# Mutations in a nanobody against holo-[acyl-carrier-protein] synthase

Target, holo-[acyl-carrier-protein] synthase: MITGIGLDVIETERIAEKIQKEQGFRELIFAPEEVDYCEPKTHKYEHYAARFAAKEAFFKALGTGWTTGTAFNEIIVLGDENGKPELKLTGQTAATLQYLSLDKVKISLSHLKNIAAAVVVIED

Starting nanobody (numbered sequentially along the chain): QVQLQESGGGLVQAGGSLRLSCTYSGQIFRNGFMGWFRQAPGKERETVATIFTSNGRTQYADAVKGRFTISRDNAKDTVYLEMNSLKPEDTAVYYCASRELTRDGDLSANWGQGTQVTVSS

Computed backbone of the complex, before any changes:
């Protein structure tokens, strides 16, 4: 049964500007694994923006926002063994959401040069 | 609001060691980090080391890797900077800071008043 759905759309340039300030935004939002994936990409900010959109969509699907017990860099968006995007929870965020049975998550991502979008579905 | 108080600065000879302490009060959010920053005369303030609230991951400026260690003691509400193998180039005012993600997606900052570290040849 679907217990939550979230959608987010974001301008790629907004994410690029925050990362380019080099004031900790990248490391606060993205796990090391995500940085290692995105940084070598020719259009890296499109990939960063898609992952940010996925995390925002995830918090919308939860209905709680990102202020209670969760952290952006404990939500990891990478490809599985076949390259299909998936969302993985780690740390205290994982412990909290697994206890609440809110850890069964499906995602889809898309991006253009200037826009990234993500949809997240939470199943019980 | 986080309030920050640095201590532990002083004069030390090259090759020596110091430990800086930053005691904090107020609420620390999981989408944030604390860190040490420094400013030498005539230069811009630069990042030295950071520690993230959610996962405890640390980062270091290249110039201090292997010599400095940032750590956090939650029981004492204190962040430390252990500085070893100090060089005259490390001479600066060292600031503790707390940064957190705001609802607008920006990073706020709360700064301490700074503590002077002077490394003599």
């Amino acid at each position: 049964m679907i217990t939550g759905i979230g959608l987010d759309v974001i301008e790629t340039e907004r994410i690029a500007e925050k990362i380019q300030k080099e004031q900790g935004f990248r490391e606060l939002i993205f796990a090391p694994e995500e940085v290692d994936y995105c940084e070598p990409k020719t259009h890296k900010y499109e990939h960063y923006a898609a992952r940010f959109a996925a995390k925002e969509a995830f918090f919308k699907a939860l209905g709680t926002g990102w202020t209670t017990g969760t952290a952006f860099n404990e939500i990891i968006v990478l490809g599985d063994e076949n390259g299909k995007p998936e969302l993985k929870l780690t740390g205290q965020t994982a412990a909290t959401l697994q206890y609440l049975s809110l850890d069964k998550v499906k995602i889809s991502l898309s991006h253009l040069k200037n826009i990234a979008a993500a949809v997240v579905v939470i199943e019980d | 609001q986080v309030q920050l108080q640095e201590s532990g600065g002083g004069l030390v000879q090259a090759g020596g060691s110091l430990r800086l302490s930053c005691t904090y009060s107020g609420q620390i959010f999981r989408n944030g980090f604390m860190g040490w920053f420094r400013q030498a005369p005539g230069k811009e303030r630069e990042t030295v080391a950071t520690i993230f609230t959610s996962n405890g991951r640390t980062q270091y400026a290249d110039a201090v890797k292997g010599r400095f260690t940032i750590s956090r003691d939650n029981a004492k509400d204190t962040v430390y900077l252990e500085m070893n193998s100090l060089k005259p180039e490390d001479t600066a005012v060292y600031y503790c800071a707390s940064r957190e993600l705001t609802r607008d997606g920006d990073l706020s900052a709360n700064w301490g008043q700074g503590t002077q570290v002077t490394v003599s040849s």

All structures and changes in binding described here were predicted by computation, and none was measured.

## S54Y and R103Y

Combining S54Y in CDR2 with R103Y in CDR3 gave weaker predicted binding than the starting design, which remained the reference. The nanobody's Ser54 had hydrogen-bonded to target Asn73, while its Arg103 only grazed target Trp66. The variant could not be placed reliably on the target, so the effect of each tyrosine was unresolved.

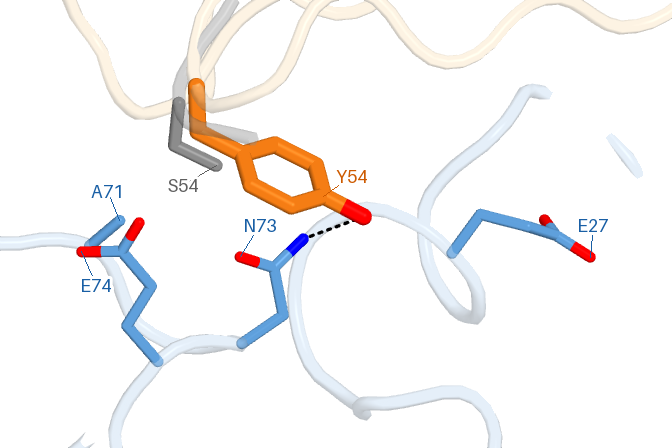
S54Y near target Glu27, Ala71, Asn73 and Glu74, with the old side chain in gray, the new one in orange and target residues in blue. Throughout, dashed lines are the polar contacts of just the one model drawn; the discussion ignores those that don't recur across predictions.

## R99Y and G105R

The variant carrying R99Y and G105R, both in CDR3, outperformed the reference in silico. Tyr99 gave up the arginine's hydrogen bond to target Gln23 and found no lasting partner. Arg105 kept the backbone hydrogen bond to target Lys18, and its side chain added contact with target Phe52 and Trp66 and a salt bridge to Glu56. These additions suggested that position 105 supplied the gain, although the pair alone could not establish this. Both mutations entered the reference.

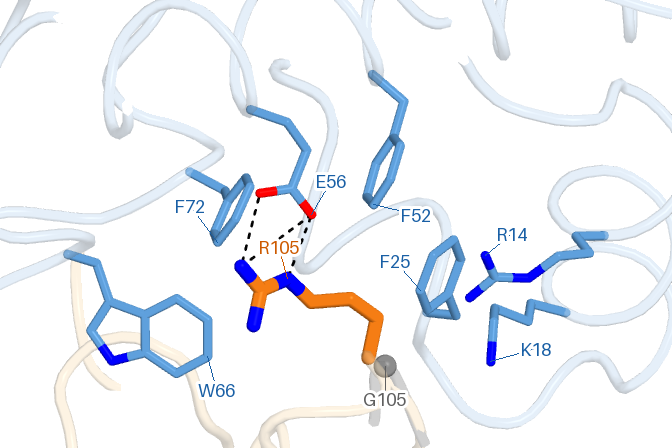
G105R with target Lys18, Phe52, Glu56, Trp66 and nearby residues.

## S54F

S54F left predicted binding essentially unchanged and was not retained. The phenylalanine traded the hydrogen bond to target Asn73 for packing against target Leu28, Ala71, Asn73 and Glu74. Elsewhere, the nanobody's Asn31 lost contact with target Ala71, and its Gln59 lost a hydrogen bond to target Glu27. The gains and losses appeared to cancel.

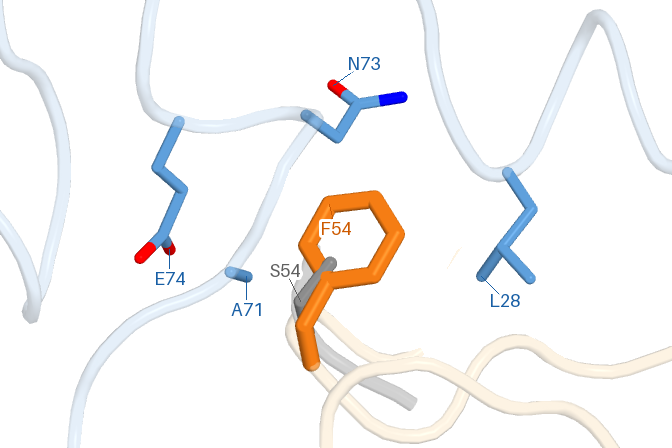
S54F beside target Leu28, Ala71, Asn73 and Glu74.

## R105G

Restoring glycine with R105G, while keeping Tyr99, was inferior by the score. The backbone hydrogen bond to target Lys18 survived, but the contacts with target Phe52, Trp66 and Glu56 disappeared. This reversion isolated a benefit from the arginine side chain, without separating its packing from its charge. Arg105 stayed in the reference.

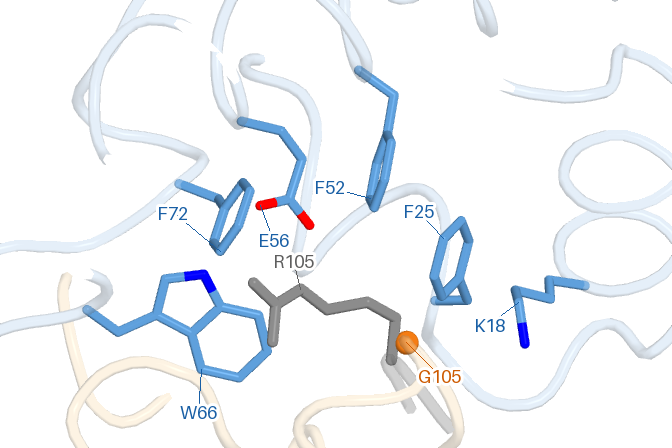
R105G with target Lys18, Phe52, Glu56, Trp66 and nearby residues.

## L101G and R105K

With the CDR3 mutations L101G and R105K, predicted binding was far weaker. Leu101 had lain against a hydrophobic patch formed by target Phe25, Leu28, Ile29, Trp66 and Phe72, which glycine has no side chain to cover. Lysine preserved the positive charge at 105, making the missing leucine the likelier cause. However, neither mutation was tested alone, and the modelled complex was unreliable. The pair was rejected.

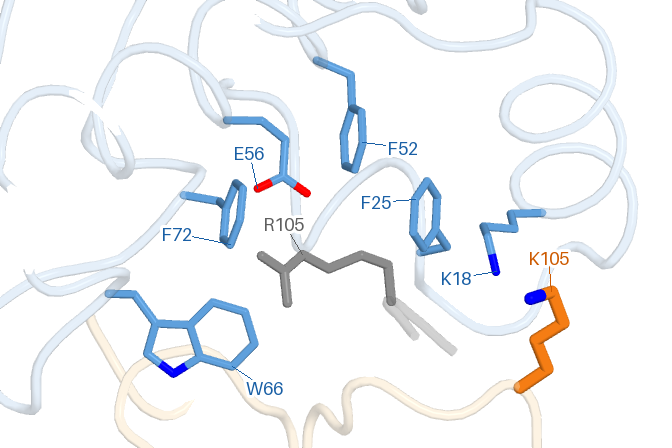
R105K, laid onto the earlier design's pose, near target Lys18, Phe52, Glu56 and Trp66.

## G32F and F52L

G32F in CDR1, together with F52L in CDR2, underperformed by a wide margin in silico and was discarded. The nanobody's Gly32 had just reached target Leu28, and its Phe52 had rested against target Glu27 and Leu28. No dependable binding mode emerged. A ring at 32 may have crowded this helical surface, or leucine at 52 may have covered too little of it.

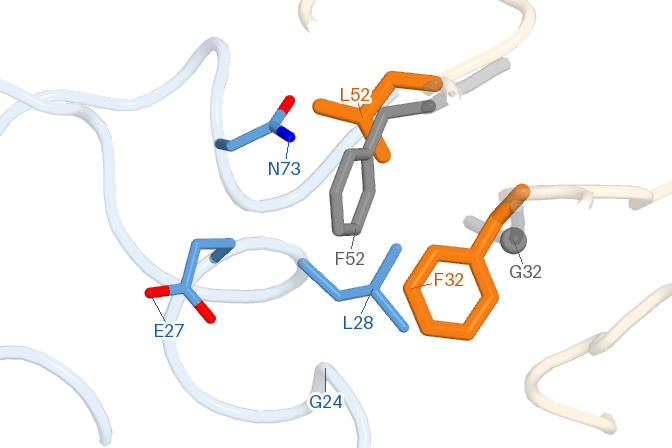
F52L and G32F, laid onto the earlier design's pose, near target Gly24, Glu27, Leu28 and Asn73.

## S54W and R105F

The variant with S54W and R105F was far inferior by the score, and the reference stood. Its placement was too uncertain to assign contacts. The mutations removed the hydroxyl that bonded to target Asn73 and the charge that paired with target Glu56. Either rigid ring might also have fitted poorly, and the tolerance of phenylalanine at 54 did not guarantee room for tryptophan.

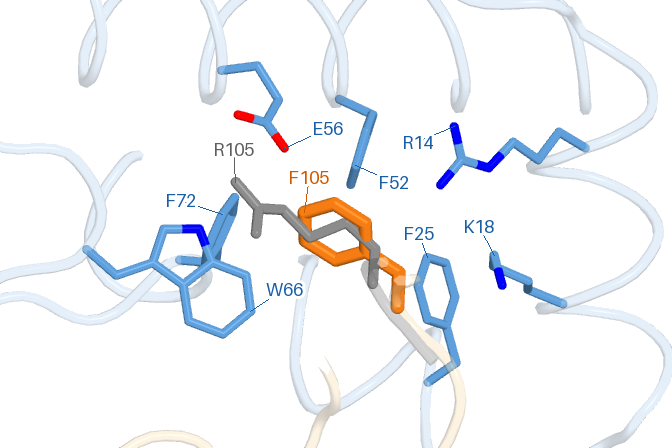
R105F among target residues including Arg14, Phe25, Phe52, Glu56 and Trp66.

## R30T

R30T in CDR1 weakened predicted binding and was not kept. Arg30 had extended along target Gly69 and Gln92 and formed a salt bridge with target Glu74. The short, neutral threonine instead lay against Thr70 and Ala71 in the target's loop. Those contacts apparently did not compensate for the lost reach and charge.

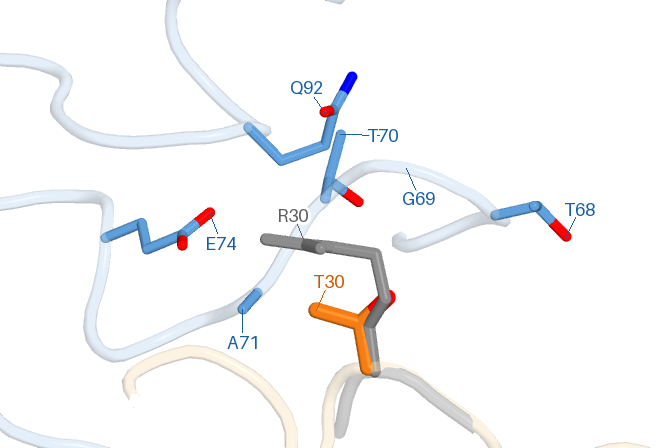
R30T with target Gly69, Thr70, Ala71, Glu74, Gln92 and neighboring Thr68.

## F29S

F29S, also in CDR1, was superior by the score and became the reference. Neither phenylalanine nor serine at 29 made persistent contact with the target. Elsewhere, the nanobody's Arg30 gained contact with target Ala71, and its Phe52 with target Gly24. The effect was therefore probably indirect, with the smaller residue perhaps letting the loops settle differently.

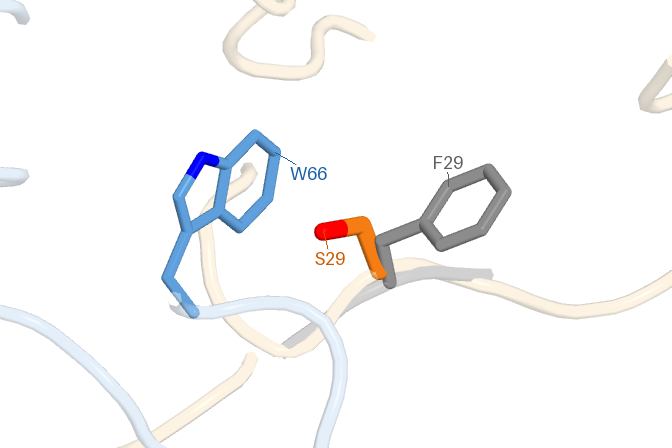
F29S shown with target Trp66.

## N31G and F52N

Predicted binding became much weaker when N31G in CDR1 was paired with F52N, and neither was adopted. Asn31 had hydrogen-bonded to the backbone of target Thr70 and Phe72 while contacting Trp66, Ala71 and Phe72. The nanobody's Phe52 had covered target Gly24, Glu27 and Leu28. Removing both a polar anchor and an aromatic surface plausibly explained why no credible complex was obtained, but their shares were unknown.

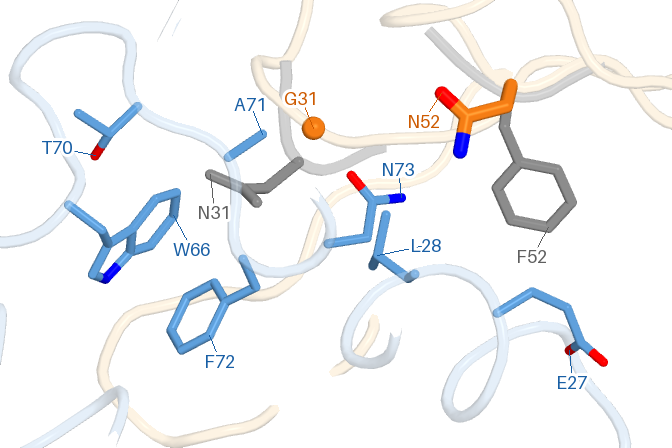
N31G and F52N, laid onto the earlier design's pose, near target residues including Glu27, Leu28, Thr70 and Phe72.

## R30Q

R30Q underperformed the reference in silico, so Arg30 was retained. Glutamine only brushed target Thr70 and Ala71, losing the salt bridge to Glu74 and the packing along Gly69 and Gln92. The nanobody's Phe52 also lost contact with target Gly24. Like the threonine result, this suggested that polarity was insufficient and that the site favored a long, positively charged side chain.

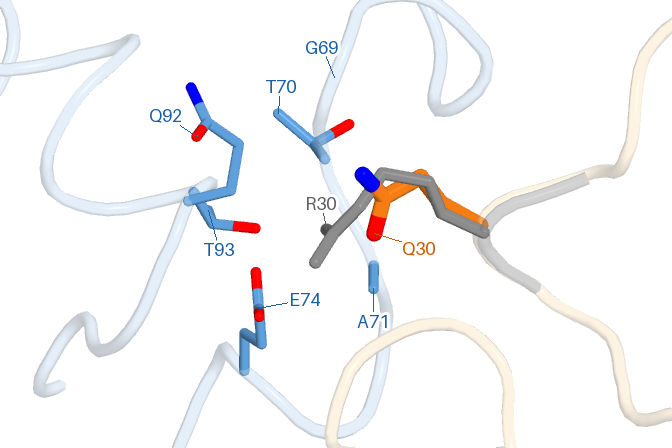
R30Q near target Gly69, Thr70, Ala71, Glu74, Gln92 and Thr93.

## G32S and R105L

G32S combined with R105L gave stronger predicted binding, and both were carried into the reference. Ser32 touched target Leu28 as lightly as glycine had. Leu105 lost the bonds to target Lys18 and Glu56, but kept contact with target Phe52 and Trp66 and added Arg14 and Phe25. Elsewhere, the nanobody's Arg30 shifted from target Ala71 to Thr70, its Ser54 gained contact with target Glu74, and its Asn31 lost the hydrogen bond to target Thr70.

The salt bridge at 105 was thus dispensable in this combination. A nonpolar side chain plausibly suited the largely aromatic surroundings, although neither mutation could be credited separately.

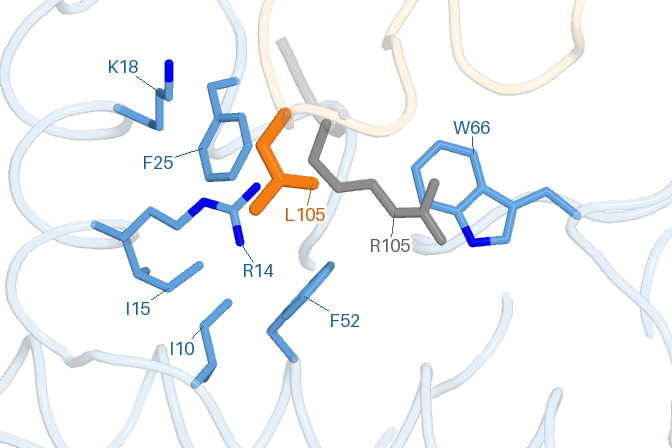
R105L among target residues including Arg14, Lys18, Phe25, Phe52 and Trp66.

## S54R and D106Y

S54R with the CDR3 mutation D106Y proved far inferior by the score and was dropped. Ser54 had engaged target Asn73 and Glu74, and Asp106 had formed a salt bridge with target Lys18. Both short polar residues were replaced by bulky ones, which may have disrupted the fit. The variant's position on the target was too uncertain to show which mattered.

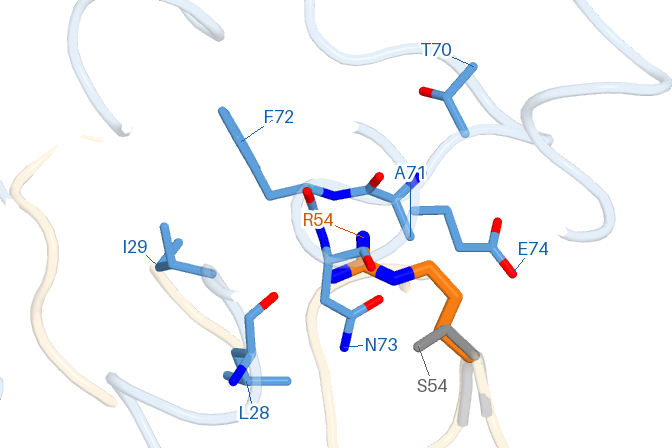
S54R, laid onto the earlier design's pose, near target residues including Ala71, Phe72, Asn73 and Glu74.

## D106N

D106N alone performed on a par with the reference in silico, and Asp106 was kept. The salt bridge to target Lys18 became a hydrogen bond to the same residue. A neutral acceptor of similar size thus seemed sufficient, implying that the preceding loss was not simply due to removing this charge.

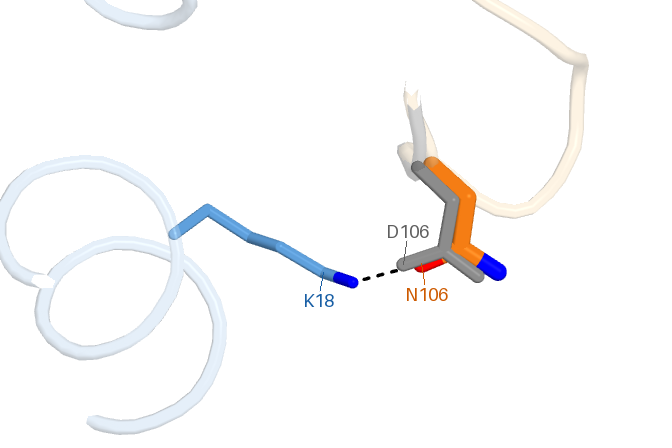
D106N beside target Lys18.

## S32T

Predicted binding was weaker with S32T, which was not adopted. Serine and threonine both made only marginal contact with target Leu28, so the contacts did not explain the result. Threonine's branched side chain may have strained the CDR1 backbone, a possibility also consistent with glycine being tolerated here.

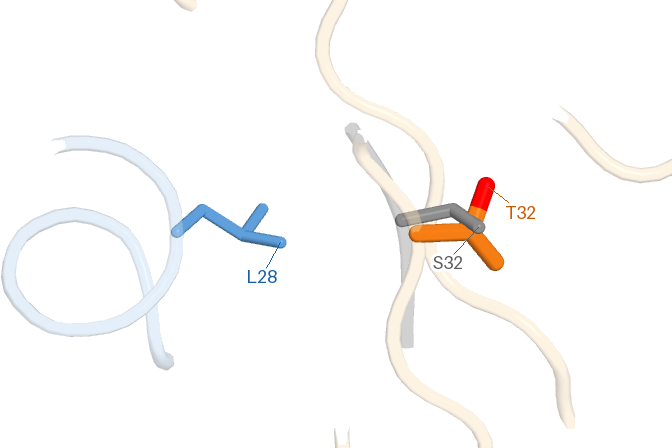
S32T beside target Leu28.

## D104W and L107W

Introducing D104W and L107W into CDR3 produced a variant that underperformed severely in silico. Trp104 lost the backbone hydrogen bond to target Arg14 and scarcely reached that residue. Whereas Leu107 had contacted target Gln23, Trp107 hydrogen-bonded to target Glu22 and lay against Gly24, Phe25 and Leu28. The nanobody's Thr47 gained a hydrogen bond to target Gln23, but its Leu105 lost target Trp66 and its Arg30 lost target Thr70. The new contacts may have come at the cost of displacing better ones, and the pair was rejected.

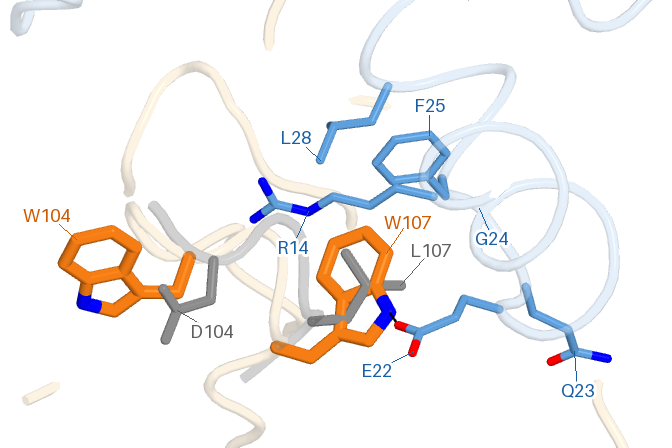
L107W and D104W with target Arg14, Glu22, Gln23, Gly24, Phe25 and Leu28.

## R57Y and Y99K

R57Y in CDR2 and Y99K in CDR3 together were about level with the reference by the score, and neither was kept. Tyr57 rested more fully against target Glu27 than arginine had, while position 99 still lacked a stable target contact. Both positions appeared permissive, although opposing effects could not be excluded.

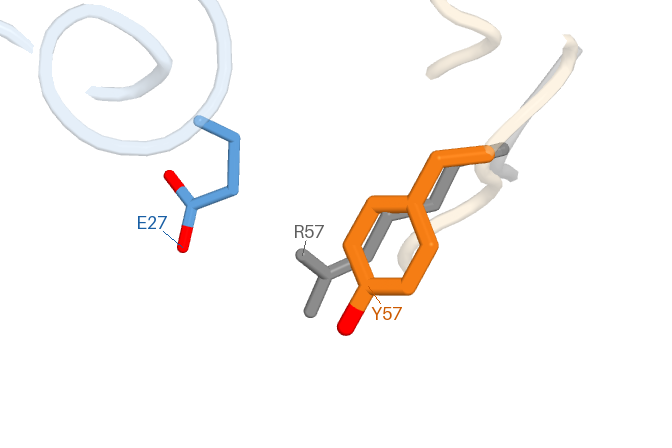
R57Y beside target Glu27.

## L101F

L101F made predicted binding far weaker and was rejected. Phenylalanine still contacted target Phe25, Ile29 and Trp66, but lost Phe72. The nanobody's Asn31 regained its hydrogen bond to the backbone of target Thr70, without rescuing the variant. Since both side chains are hydrophobic, the loss probably reflected shape: branched leucine may have fitted where a larger, flat ring could not.

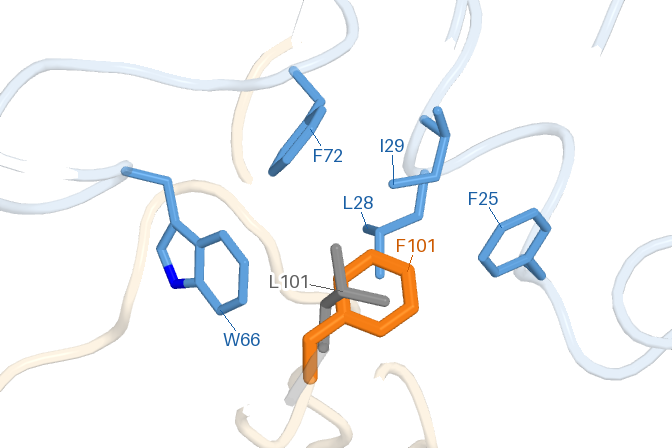
L101F with target Phe25, Leu28, Ile29, Trp66 and Phe72.

## Best design and the target's preferences

The best design differed from the start by F29S, G32S, R99Y and G105L. It was far superior to the start by the score, and its interface was modelled with confidence.

Final nanobody: QVQLQESGGGLVQAGGSLRLSCTYSGQISRNSFMGWFRQAPGKERETVATIFTSNGRTQYADAVKGRFTISRDNAKDTVYLEMNSLKPEDTAVYYCASYELTRDLDLSANWGQGTQVTVSS

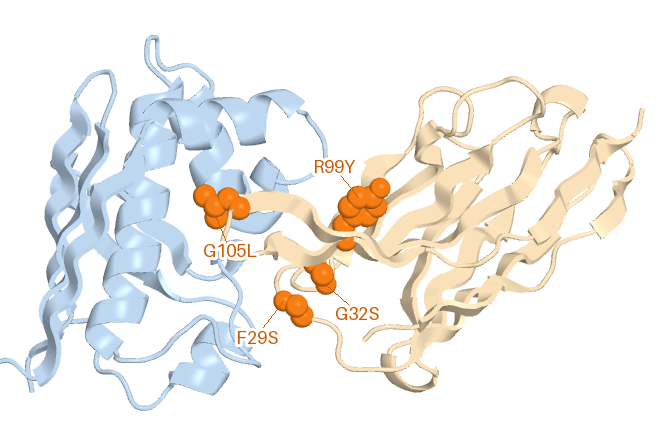
The whole final complex, with the target in pale blue, the nanobody in pale orange and side chains that differ from the start as orange spheres.

The predictions favored two CDR3 leucines on the target's hydrophobic surface. Leu101 met target Phe25, Ile29, Trp66 and Phe72, while Leu105 met target Arg14, Phe25, Phe52 and Trp66. Arginine at 105 was also favored over glycine. Around this core, the best design kept the nanobody's aromatic Phe33 and Phe52 against target Gly24 and Leu28, and its Asn31 bonded to the backbone of target Phe72. Positions 31 and 52 were changed only in pairs, and 33 not at all, so their individual importance remained uncertain.

At the polar margins, the predictions favored arginine at nanobody position 30, facing target Glu74, and accepted either aspartate or asparagine at 106, facing target Lys18. Serine was favored over phenylalanine at 29 and over threonine at 32. Position 54 tolerated serine or phenylalanine, and 57 and 99 appeared adaptable.

The clearest changes to avoid were phenylalanine at 101, a return to glycine at 105, and shorter, neutral residues at 30. Pairs that stripped away existing anchors or introduced two bulky side chains at the interface also tended to fare poorly. Overall, the predictions favored well-fitting aliphatic side chains in the core and complementary polar groups around it over simply adding bulk.